Mutating a nanobody against holo-[acyl-carrier-protein] synthase

Target, holo-[acyl-carrier-protein] synthase from Microbacteriaceae: MTLRVHVGTDLVTISRIDAMTVKGGRDWLESIWTAQELAYSELRPDRLATRWAAKEATIKALGLGIGRIEPIDIEIVSTSGAAPSLRLSASAERRASEMKVTSMSVSLSHERDLALAYVALLAEE

Starting nanobody, numbered sequentially along the chain: QVQLVESGGGLVQTGDSLRLSCAASGRTFSIAAMGWFRQAPGKERELVAAIFWINGYTYYADFAKGRFTISRDNAKNMLYLRMSSLKPEDTAVYYCAAREPARGSRGPYGYQYWGQGTQVTVSS

Folding the sequences together gives this model.
């Protein structure tokens, strides 16, 4: 029995994400961020960008598998006063099951025009 | 450099409708998004609805879906909130807010411009 740590990180430019969201339509926005993420965001660019980075970091941590992992299938769950957590569904959940993921953690940060996410997964071999 | 003035608040009864208006003036060509927020006594300010100014994408808080409609008139620099099926728990001061596009610096991240607020009171 061996446990492995898988990590992913992503760094994005907040102003670039804002430019994309200002130009994007409803279908595009809703293909990336869940309804709960959009509600939490208040359409603020820093909150949207950190969630974007978290989805990308999660995809990197899940690594290569069969099929595409859709960003909408990775939800960053946020509540006031609590650390963010990950909720996976559909394509992301399938990949996590293939890897035998037993634990997930996410951390978010932003400074100036940069948003950062770091994801760590613990998986069985 | 953006000034926001709300109007249309007042005292109404449960089930009534009300339309709030927000007039934007000053350097309005730099607005990226606008929104309506509300704050009831003893509670934190919360989003009601928001709109991306150029593409018109709108988002609503769960309590507002199906009852409230945000809209804009870009030519007049007006933002509106039509509220229907009002309930006593909708009683709050309603604020119009606007933000500029994100810059390559440390903010602003949130909404930089705020109106003085307009009181909405919904009686039983």
């Amino acid at each position: 029995m061996t446990l492995r740590v898988h990590v992913g990180t992503d760094l994005v430019t907040i102003s670039r994400i804002d430019a994309m969201t200002v130009k994007g339509g409803r279908d595009w926005l809703e293909s990336i961020w869940t309804a709960q993420e959009l509600a939490y965001s208040e359409l603020r660019p820093d909150r949207l960008a950190t969630r974007w980075a978290a989805k990308e970091a999660t995809i990197k941590a899940l690594g290569l598998g069969i099929g595409r992992i859709e960003p909408i299938d990775i939800e960053i769950v946020s509540t006031s006063g609590a650390a963010p957590s990950l909720r996976l569904s559909a394509s992301a959940e399938r990949r996590a099951s293939e890897m035998k993921v037993t634990s997930m953690s996410v951390s978010l940060s932003h400074e100036r025009d940069l948003a950062l996410a770091y994801v760590a997964l613990l998986a069985e071999e | 450099q953006v000034q926001l003035v709300e109007s249309g608040g007042g005292l109404v009864q449960t089930g009534d409708s009300l339309r709030l208006s927000c007039a934007a003036s000053g350097r309005t060509f730099s607005i990226a998004a606008m929104g309506w927020f509300r704050q009831a006594p003893g509670k934190e300010r919360e989003l009601v609805a928001a709109i991306f100014w150029i593409n018109g994408y709108t988002y609503y808080a769960d309590f507002a879906k199906g009852r409230f409609t945000i809209s804009r008139d870009n030519a007049k620099n007006m933002l509106y909130l039509r509220m229907s099926s009002l309930k006593p728990e909708d009683t709050a001061v309603y604020y119009c807010a606007a933000r500029e596009p994100a810059r390559g610096s440390r903010g602003p991240y949130g909404y930089q411009y705020w109106g003085q607020g307009t009181q909405v009171t919904v009686s039983s």

All structures and binding outcomes here are computed predictions, not measurements.

Round 1. Does Phe52Leu/Arg103Ser leave binding unchanged? Result: No, predicted binding goes up. In the binder's CDR2, Phe52 lies against target Thr21, Val22, Leu29 and Leu43, whereas the smaller leucine holds only Leu43. In CDR3, Arg103 grazes target Ser15 and Asp113, and serine makes no lasting contact. Binder Tyr59 picks up target Glu42, but several other contacts go, so the contacts explain the gain poorly and neither mutation can take the credit. Both are carried forward.

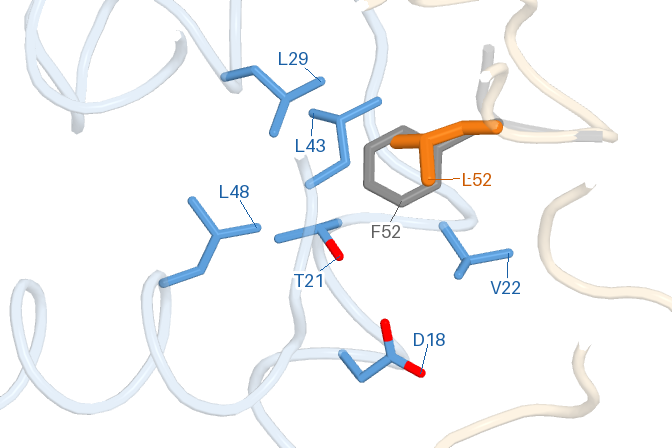
Phe52Leu near target Thr21, Val22, Leu29 and Leu43, with the old side chain gray, the new one orange and target residues blue. The close-ups each come from a single predicted structure, whose polar contacts are dashed; the text goes by what most predictions agree on, which may be fewer bonds.

Round 2. Does Tyr59Met improve binding, or is it a liability? Result: It improves predicted binding. At this CDR2 position, methionine keeps tyrosine's contacts with target Ala39 and Leu43 and gives up Glu42. Binder Phe37 and Ala50 regain target Glu42 and Leu43, respectively, and binder Arg99 again hydrogen-bonds to the Leu43 backbone. The flexible side chain may let its neighbours settle closer in this setting. Met59 joins the running best.

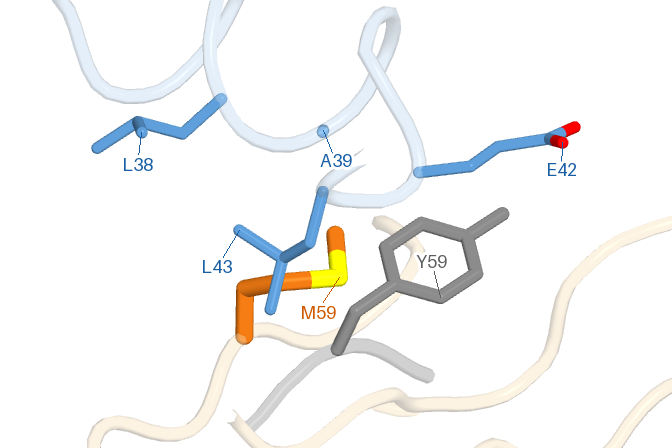
Tyr59Met beside target Leu38, Ala39, Glu42 and Leu43.

Round 3. Does the Ile51Leu/Arg99Tyr variant show enhanced affinity over the running best? Result: No, predicted affinity is greatly diminished, and the binder cannot be placed reliably. Ile51 in CDR2 only brushes target Leu43. Arg99 in CDR3 forms a salt bridge with target Asp18, hydrogen-bonds to the Leu43 backbone and rests against Pro45. Tyrosine cannot supply that positive charge, a plausible cause, though Leu51 may contribute. Both are dropped.

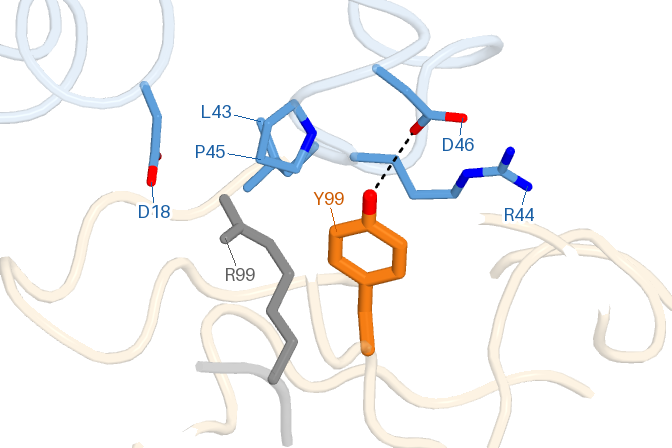
Arg99Tyr with target Asp18, Leu43 and Pro45.

Round 4. How would you characterise the impact of Ile51Leu/Tyr57Leu on the bound state? Result: The modelled bound state is strongly destabilised. Position 51 remains marginal to target Leu43. Tyr57 in CDR2 spans target Arg26, Leu29, Glu30, Leu38 and Leu43 and hydrogen-bonds to Glu30. Leucine, shorter and without a hydroxyl, loses Glu30 and Leu38. That lost reach could explain the drop, but the mutations are not tested apart. Neither is kept.

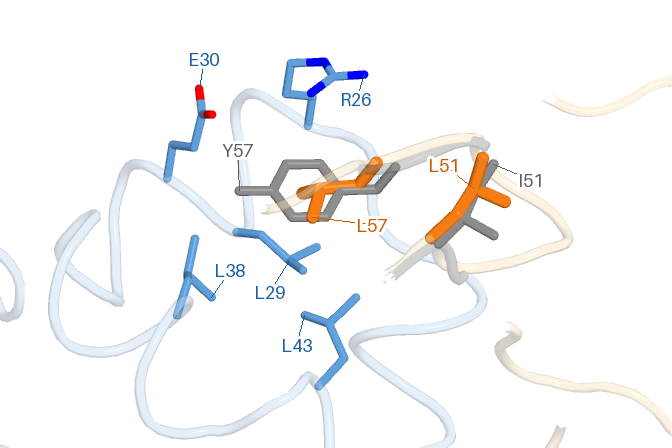
Ile51Leu/Tyr57Leu with target Arg26, Leu29, Glu30, Leu38 and Leu43.

Round 5. How does Ala33Val/Met59Tyr rate: helps, hurts or neutral? Result: It hurts predicted binding badly. Position 33 in CDR1 has no stable contact as either residue. Tyr59 recovers target Glu42, while binder Phe37 and Ala50 lose their contacts and binder Asn55 trades a hydrogen bond to target Gly24 for contact with Gly25. Undoing round 2 probably costs something, and valine's bulk may disturb the loops indirectly. The running best stands.

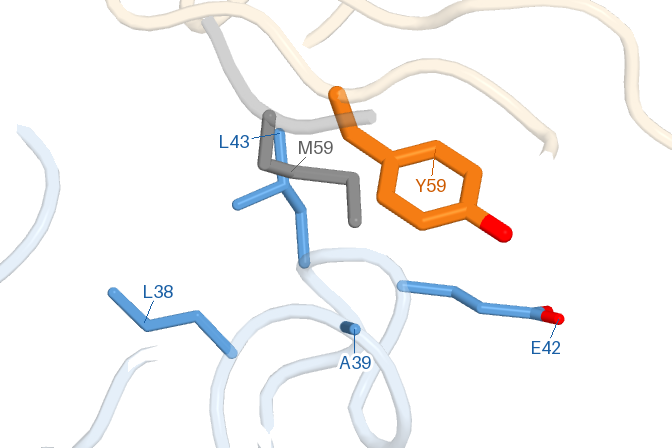
Met59Tyr beside target Leu38, Ala39, Glu42 and Leu43.

Round 6. Would you expect Tyr109Phe/Tyr111His to help this binder engage the target? Result: No, it should hinder engagement. Both positions lie in CDR3. Phe109 stays against target Ile14, Asp46 and Arg112 and adds His110, but loses Pro45 and tyrosine's hydrogen bonds to the backbone of Arg112 and Asp113. His111 loses the hydrogen bond from Tyr111 to the target's Glu42 backbone. Either missing hydroxyl could matter, and both tyrosines stay.

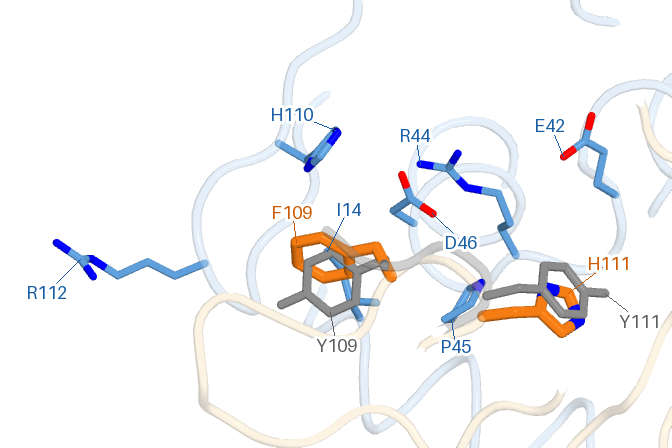
Tyr109Phe/Tyr111His with target Ile14, Glu42, Asp46 and Arg112.

Round 7. Does Tyr109Asp leave binding unchanged? Result: No, predicted binding goes down. The short, charged aspartate keeps none of tyrosine's contacts with target Ile14, Pro45, Asp46, Arg112 and Asp113, and may be repelled by those aspartates. Binder Pro108 now meets Ile14 and Arg112, apparently without making up the loss. This lone mutation shows that the model prefers the tyrosine, which is retained.

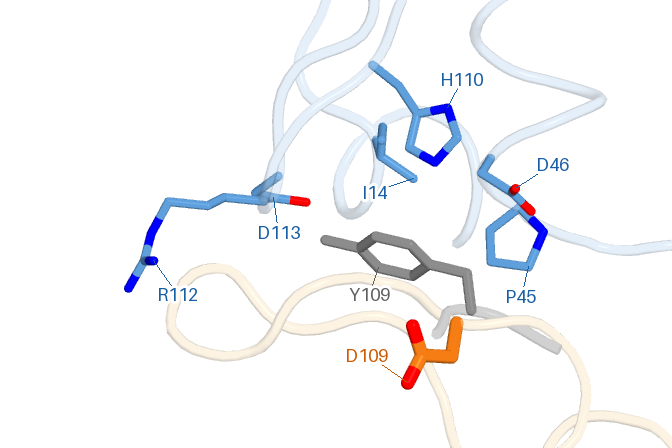
Tyr109Asp near target Ile14, Pro45, Asp46, Arg112 and Asp113.

Round 8. Does Leu52Asn/Met59Tyr improve binding, or is it a liability? Result: It is a severe predicted liability, leaving no dependable complex. In the running best, Leu52 touches target Thr21 and Leu43, and Met59 touches Ala39 and Leu43. The variant differs from the round 1 design only by Asn52, which suggests that a polar amide suits this largely nonpolar patch poorly. The pair is discarded.

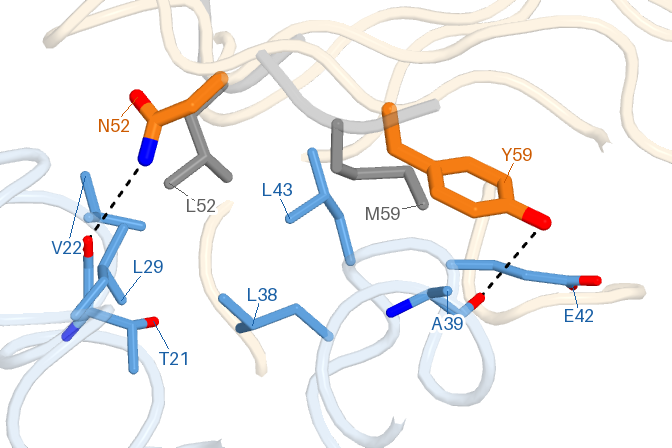
Leu52Asn/Met59Tyr with target Thr21, Ala39, Glu42 and Leu43.

Round 9. Does the Asn55Gly/Met59Tyr variant show enhanced affinity over the running best? Result: Yes, predicted affinity is enhanced. Asn55 in CDR2 hydrogen-bonds to the backbone of target Thr21, Val22 and Gly24, whereas glycine makes a backbone-to-backbone bond with Val22. Binder Leu52 gains Val22 and binder Ile54 gains Lys23. Tyr59 recovers target Glu42, while binder Phe37 and Ala50 lose contact and Tyr57 loses its bond to target Glu30. Only Gly55 separates this variant from the round 1 design, so glycine is the likely source of the gain, perhaps by letting the loop sit closer. Both mutations are carried forward.

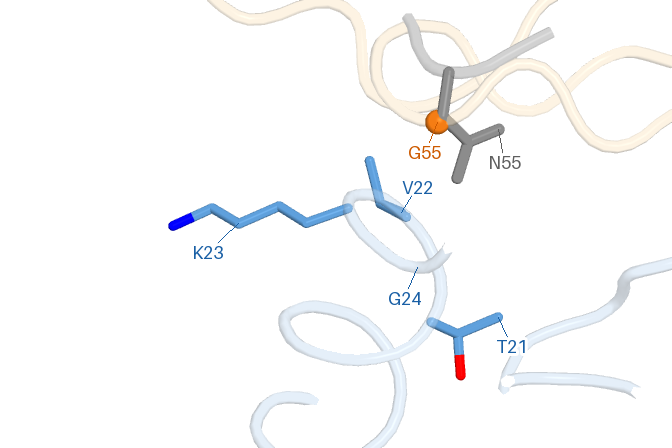
Asn55Gly against target Thr21, Val22, Lys23 and Gly24.

Round 10. What is the impact of Gly55Gln/Ala102Ser on the bound state? Result: The modelled bound state is greatly destabilised, with no credible placement. Glutamine adds bulk where Gly55 meets the target's Val22 backbone. Ala102 in CDR3 nestles against target Ser15, Asp18 and Pro45, its backbone hydrogen-bonded to Asp18, and serine adds a hydroxyl there. Either close fit might be spoiled. Neither mutation is kept.

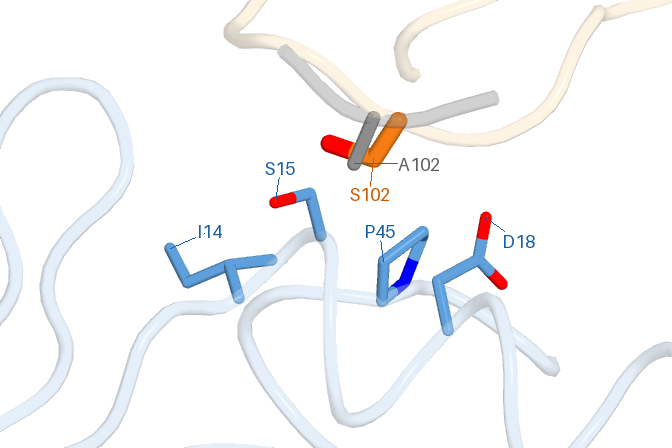
Ala102Ser with target Ser15, Asp18 and Pro45.

Round 11. How does Pro101Gly rate: helps, hurts or neutral? Result: It hurts predicted binding greatly, and no trustworthy complex emerges. Pro101 only skims target Asp18, so direct contact does not explain this. Proline restricts the backbone while glycine frees it, so Pro101 may hold CDR3 in shape for binder Arg99 and Ala102 to meet Asp18. Proline stays.

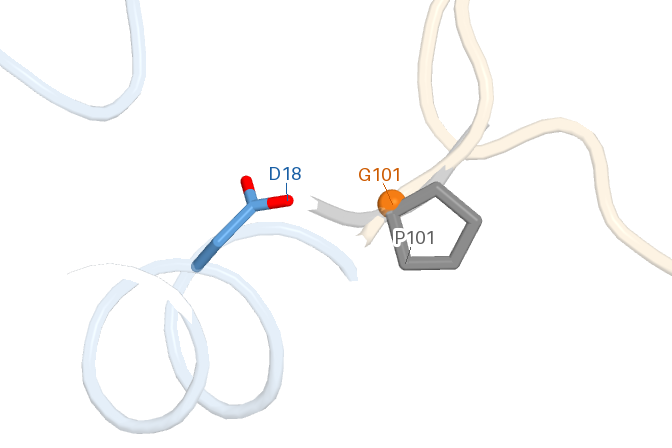
Pro101Gly near target Asp18, with the variant laid onto the earlier design's pose.

Round 12. Would you expect Ile54Gln/Gly55Arg to help this binder engage the target? Result: No, it should hinder engagement. Ile54 in CDR2 lies against target Val22 and Lys23, which the polar glutamine only grazes. Arg55 touches target Lys23 and Gly25 and hydrogen-bonds to the Lys23 backbone, but glycine's bond to Val22 is gone. The new contacts seem a poor trade for the close fit at Val22, and the pair is dropped.

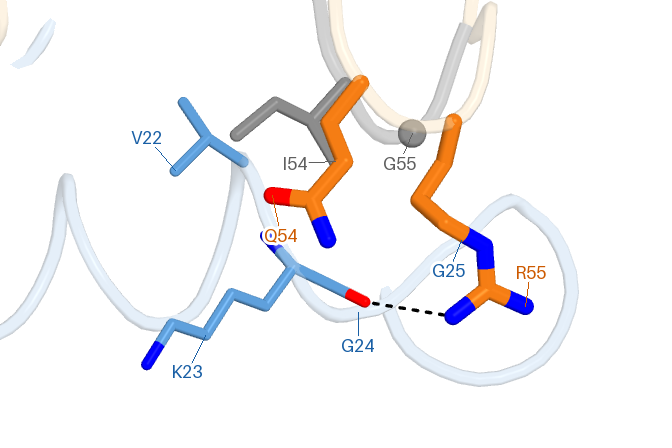
Ile54Gln/Gly55Arg with target Val22, Lys23 and Gly25.

Round 13. Does Tyr57Glu/Tyr59Phe leave binding unchanged? Result: No, predicted binding falls steeply, with no reliable docking position. Tyr57 covers target Arg26, Leu29, Leu38 and Leu43, and Tyr59 covers Ala39, Glu42 and Leu43. Phenylalanine removes only a hydroxyl, while glutamate brings a charge among leucines and close to target Glu30. Glu57 is the likelier cause, though it is not isolated. Both tyrosines remain.

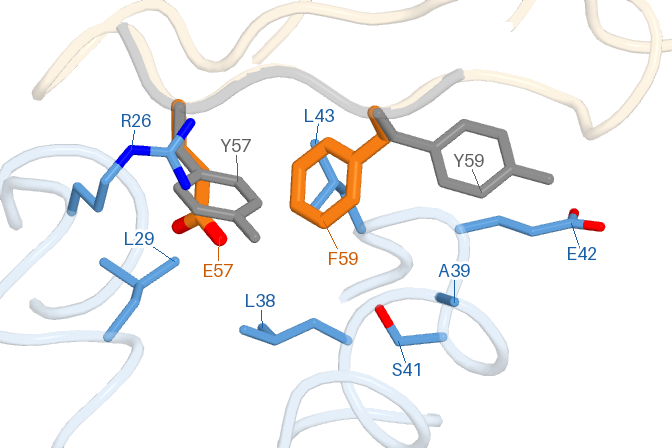
Tyr57Glu/Tyr59Phe near target Arg26, Leu29, Leu38, Ala39 and Leu43, with the variant laid onto the earlier design's pose.

Round 14. Does Leu52Tyr/Arg106Phe improve binding, or is it a liability? Result: Neither; it is predicted to be about neutral. Tyr52 keeps leucine's contacts with target Thr21, Val22 and Leu43, adds Leu29 and hydrogen-bonds to Thr21. However, binder Ile54 loses target Val22 and Lys23, and binder Ala102 loses Ser15, so gains and losses may cancel. Position 106 in CDR3 has no lasting contact either way. The running best is unchanged.

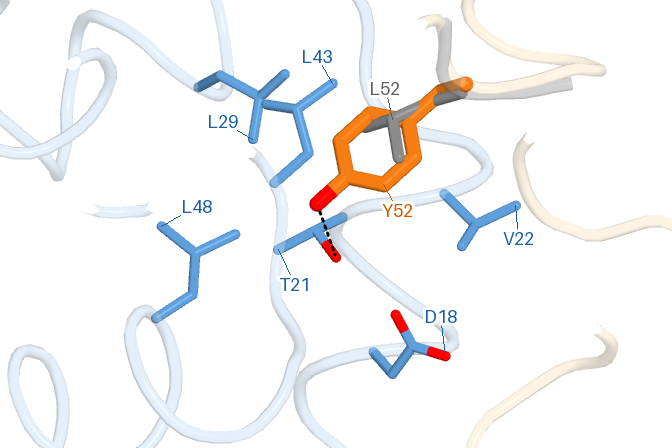
Leu52Tyr with target Thr21, Val22, Leu29 and Leu43.

Round 15. Does the Gly55Leu/Tyr57Phe variant show enhanced affinity over the running best? Result: No, predicted affinity is sharply diminished, and the binder's position becomes uncertain. Leucine may crowd the backbone approach to target Val22. Phenylalanine keeps the ring that covers the target's Arg26 and nearby leucines, but lacks the hydroxyl. Crowding would fit rounds 10 and 12, although each of these changes at 55 comes with a second mutation. Neither is kept.

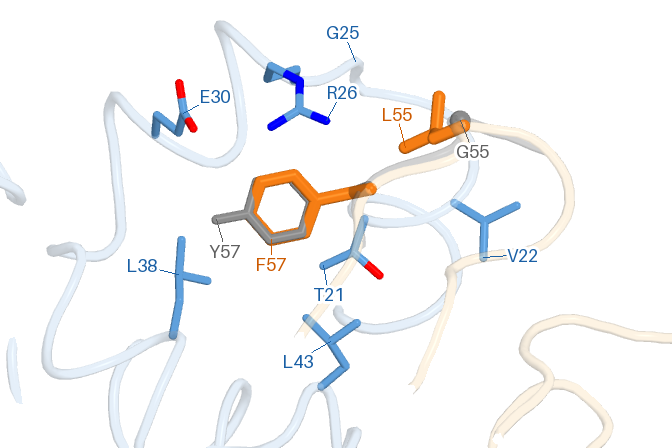
Gly55Leu/Tyr57Phe with target Val22, Arg26, Leu38 and Leu43.

Round 16. How would you characterise the impact of Tyr59Asp/Ser105Asp on the bound state? Result: The modelled bound state is strongly destabilised, and the binder shifts. Asp59 leaves target Ala39, Glu42 and Leu43 for Gly65, Ile66 and Gly67, hydrogen-bonding to the Gly67 backbone. In CDR3, Asp105 loses serine's faint contact with target Arg112. Binder Leu52 and Gly55 both release target Val22. A negative charge beside Glu42 may drive the move, though either aspartate could contribute. Both are dropped.

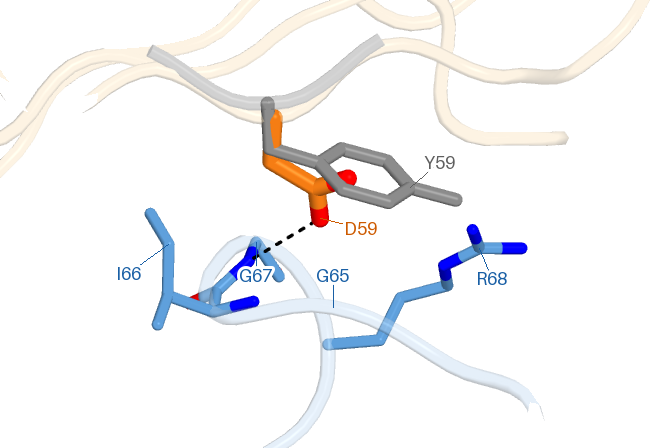
Tyr59Asp near target Gly65, Ile66 and Gly67, with the old binder laid onto the new pose.

Round 17. How does Arg106Lys rate: helps, hurts or neutral? Result: It is about neutral for predicted binding. Neither side chain holds the target steadily, and the only loss is between binder Ala102 and target Ser15. Together with round 14, this suggests a tolerant position. Arg106 stays.

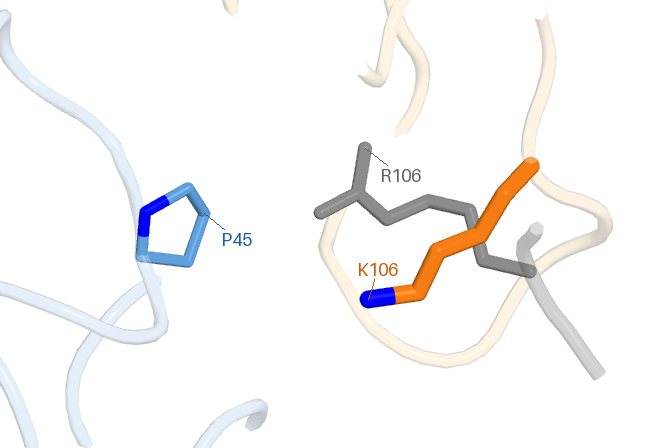
Arg106Lys with target Pro45.

Round 18. Would you expect Leu52Gly/Gly104Asp to help this binder engage the target? Result: No, it should hinder engagement severely, and no convincing complex forms in the model. Glycine removes the side chain that covers target Thr21, Val22 and Leu43. Gly104 in CDR3 just brushes target Arg112 and Asp113, where aspartate adds bulk and charge. The emptied nonpolar patch would fit round 8, but Asp104 may share the blame. Neither is kept.

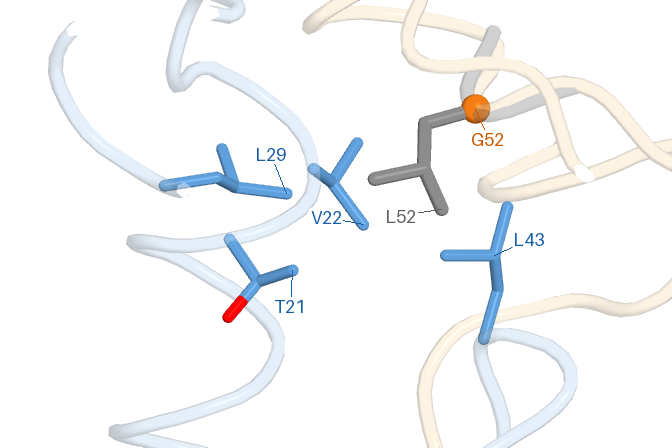
Leu52Gly near target Thr21, Val22, Leu29 and Leu43, with the variant laid onto the earlier design's pose.

The overall best is the round 9 design, carrying Phe52Leu/Asn55Gly/Arg103Ser with Tyr59 restored. Its interface is modelled with confidence, and it is predicted to bind far better than the start.

Final sequence: QVQLVESGGGLVQTGDSLRLSCAASGRTFSIAAMGWFRQAPGKERELVAAILWIGGYTYYADFAKGRFTISRDNAKNMLYLRMSSLKPEDTAVYYCAAREPASGSRGPYGYQYWGQGTQVTVSS

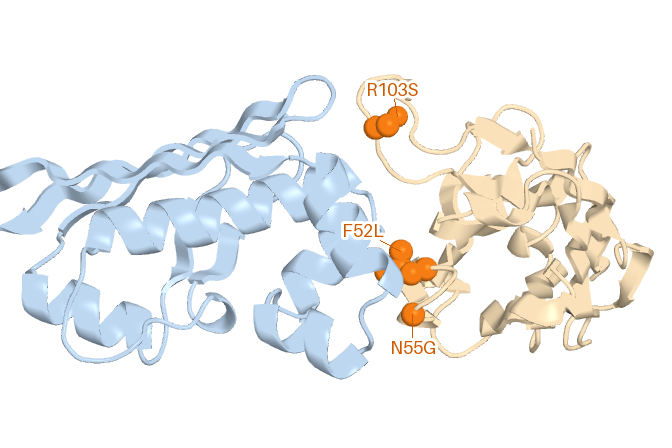
The final complex, with the target pale blue, the binder pale orange and side chains that differ from the start as orange spheres.

What does this target want from a binder? The predictions favor a CDR2 that covers the largely nonpolar surface around target Val22, Leu29, Leu38 and Leu43. That means a sizeable hydrophobic or aromatic side chain at binder position 52, isoleucine at 54, tyrosine at 57, and tyrosine or methionine at 59. At 55 they favor glycine, with its backbone bonded to target Val22. Binder Ala32 and Leu47 add contacts with target Val22 and Glu42, respectively.

In CDR3, the predictions favor Arg99 paired with target Asp18, a small Ala102 beside it, and proline at 101. Tyrosine is preferred at 109, although it is not among the final model's main contacts, while position 106 appears tolerant. The changes to avoid are glycine at 101, aspartate at 109 and asparagine at 52. On the less certain evidence of paired mutations, the predictions also disfavor glycine at 52, bulk at 55, acidic residues at 57 or 59, and losing the charge at 99.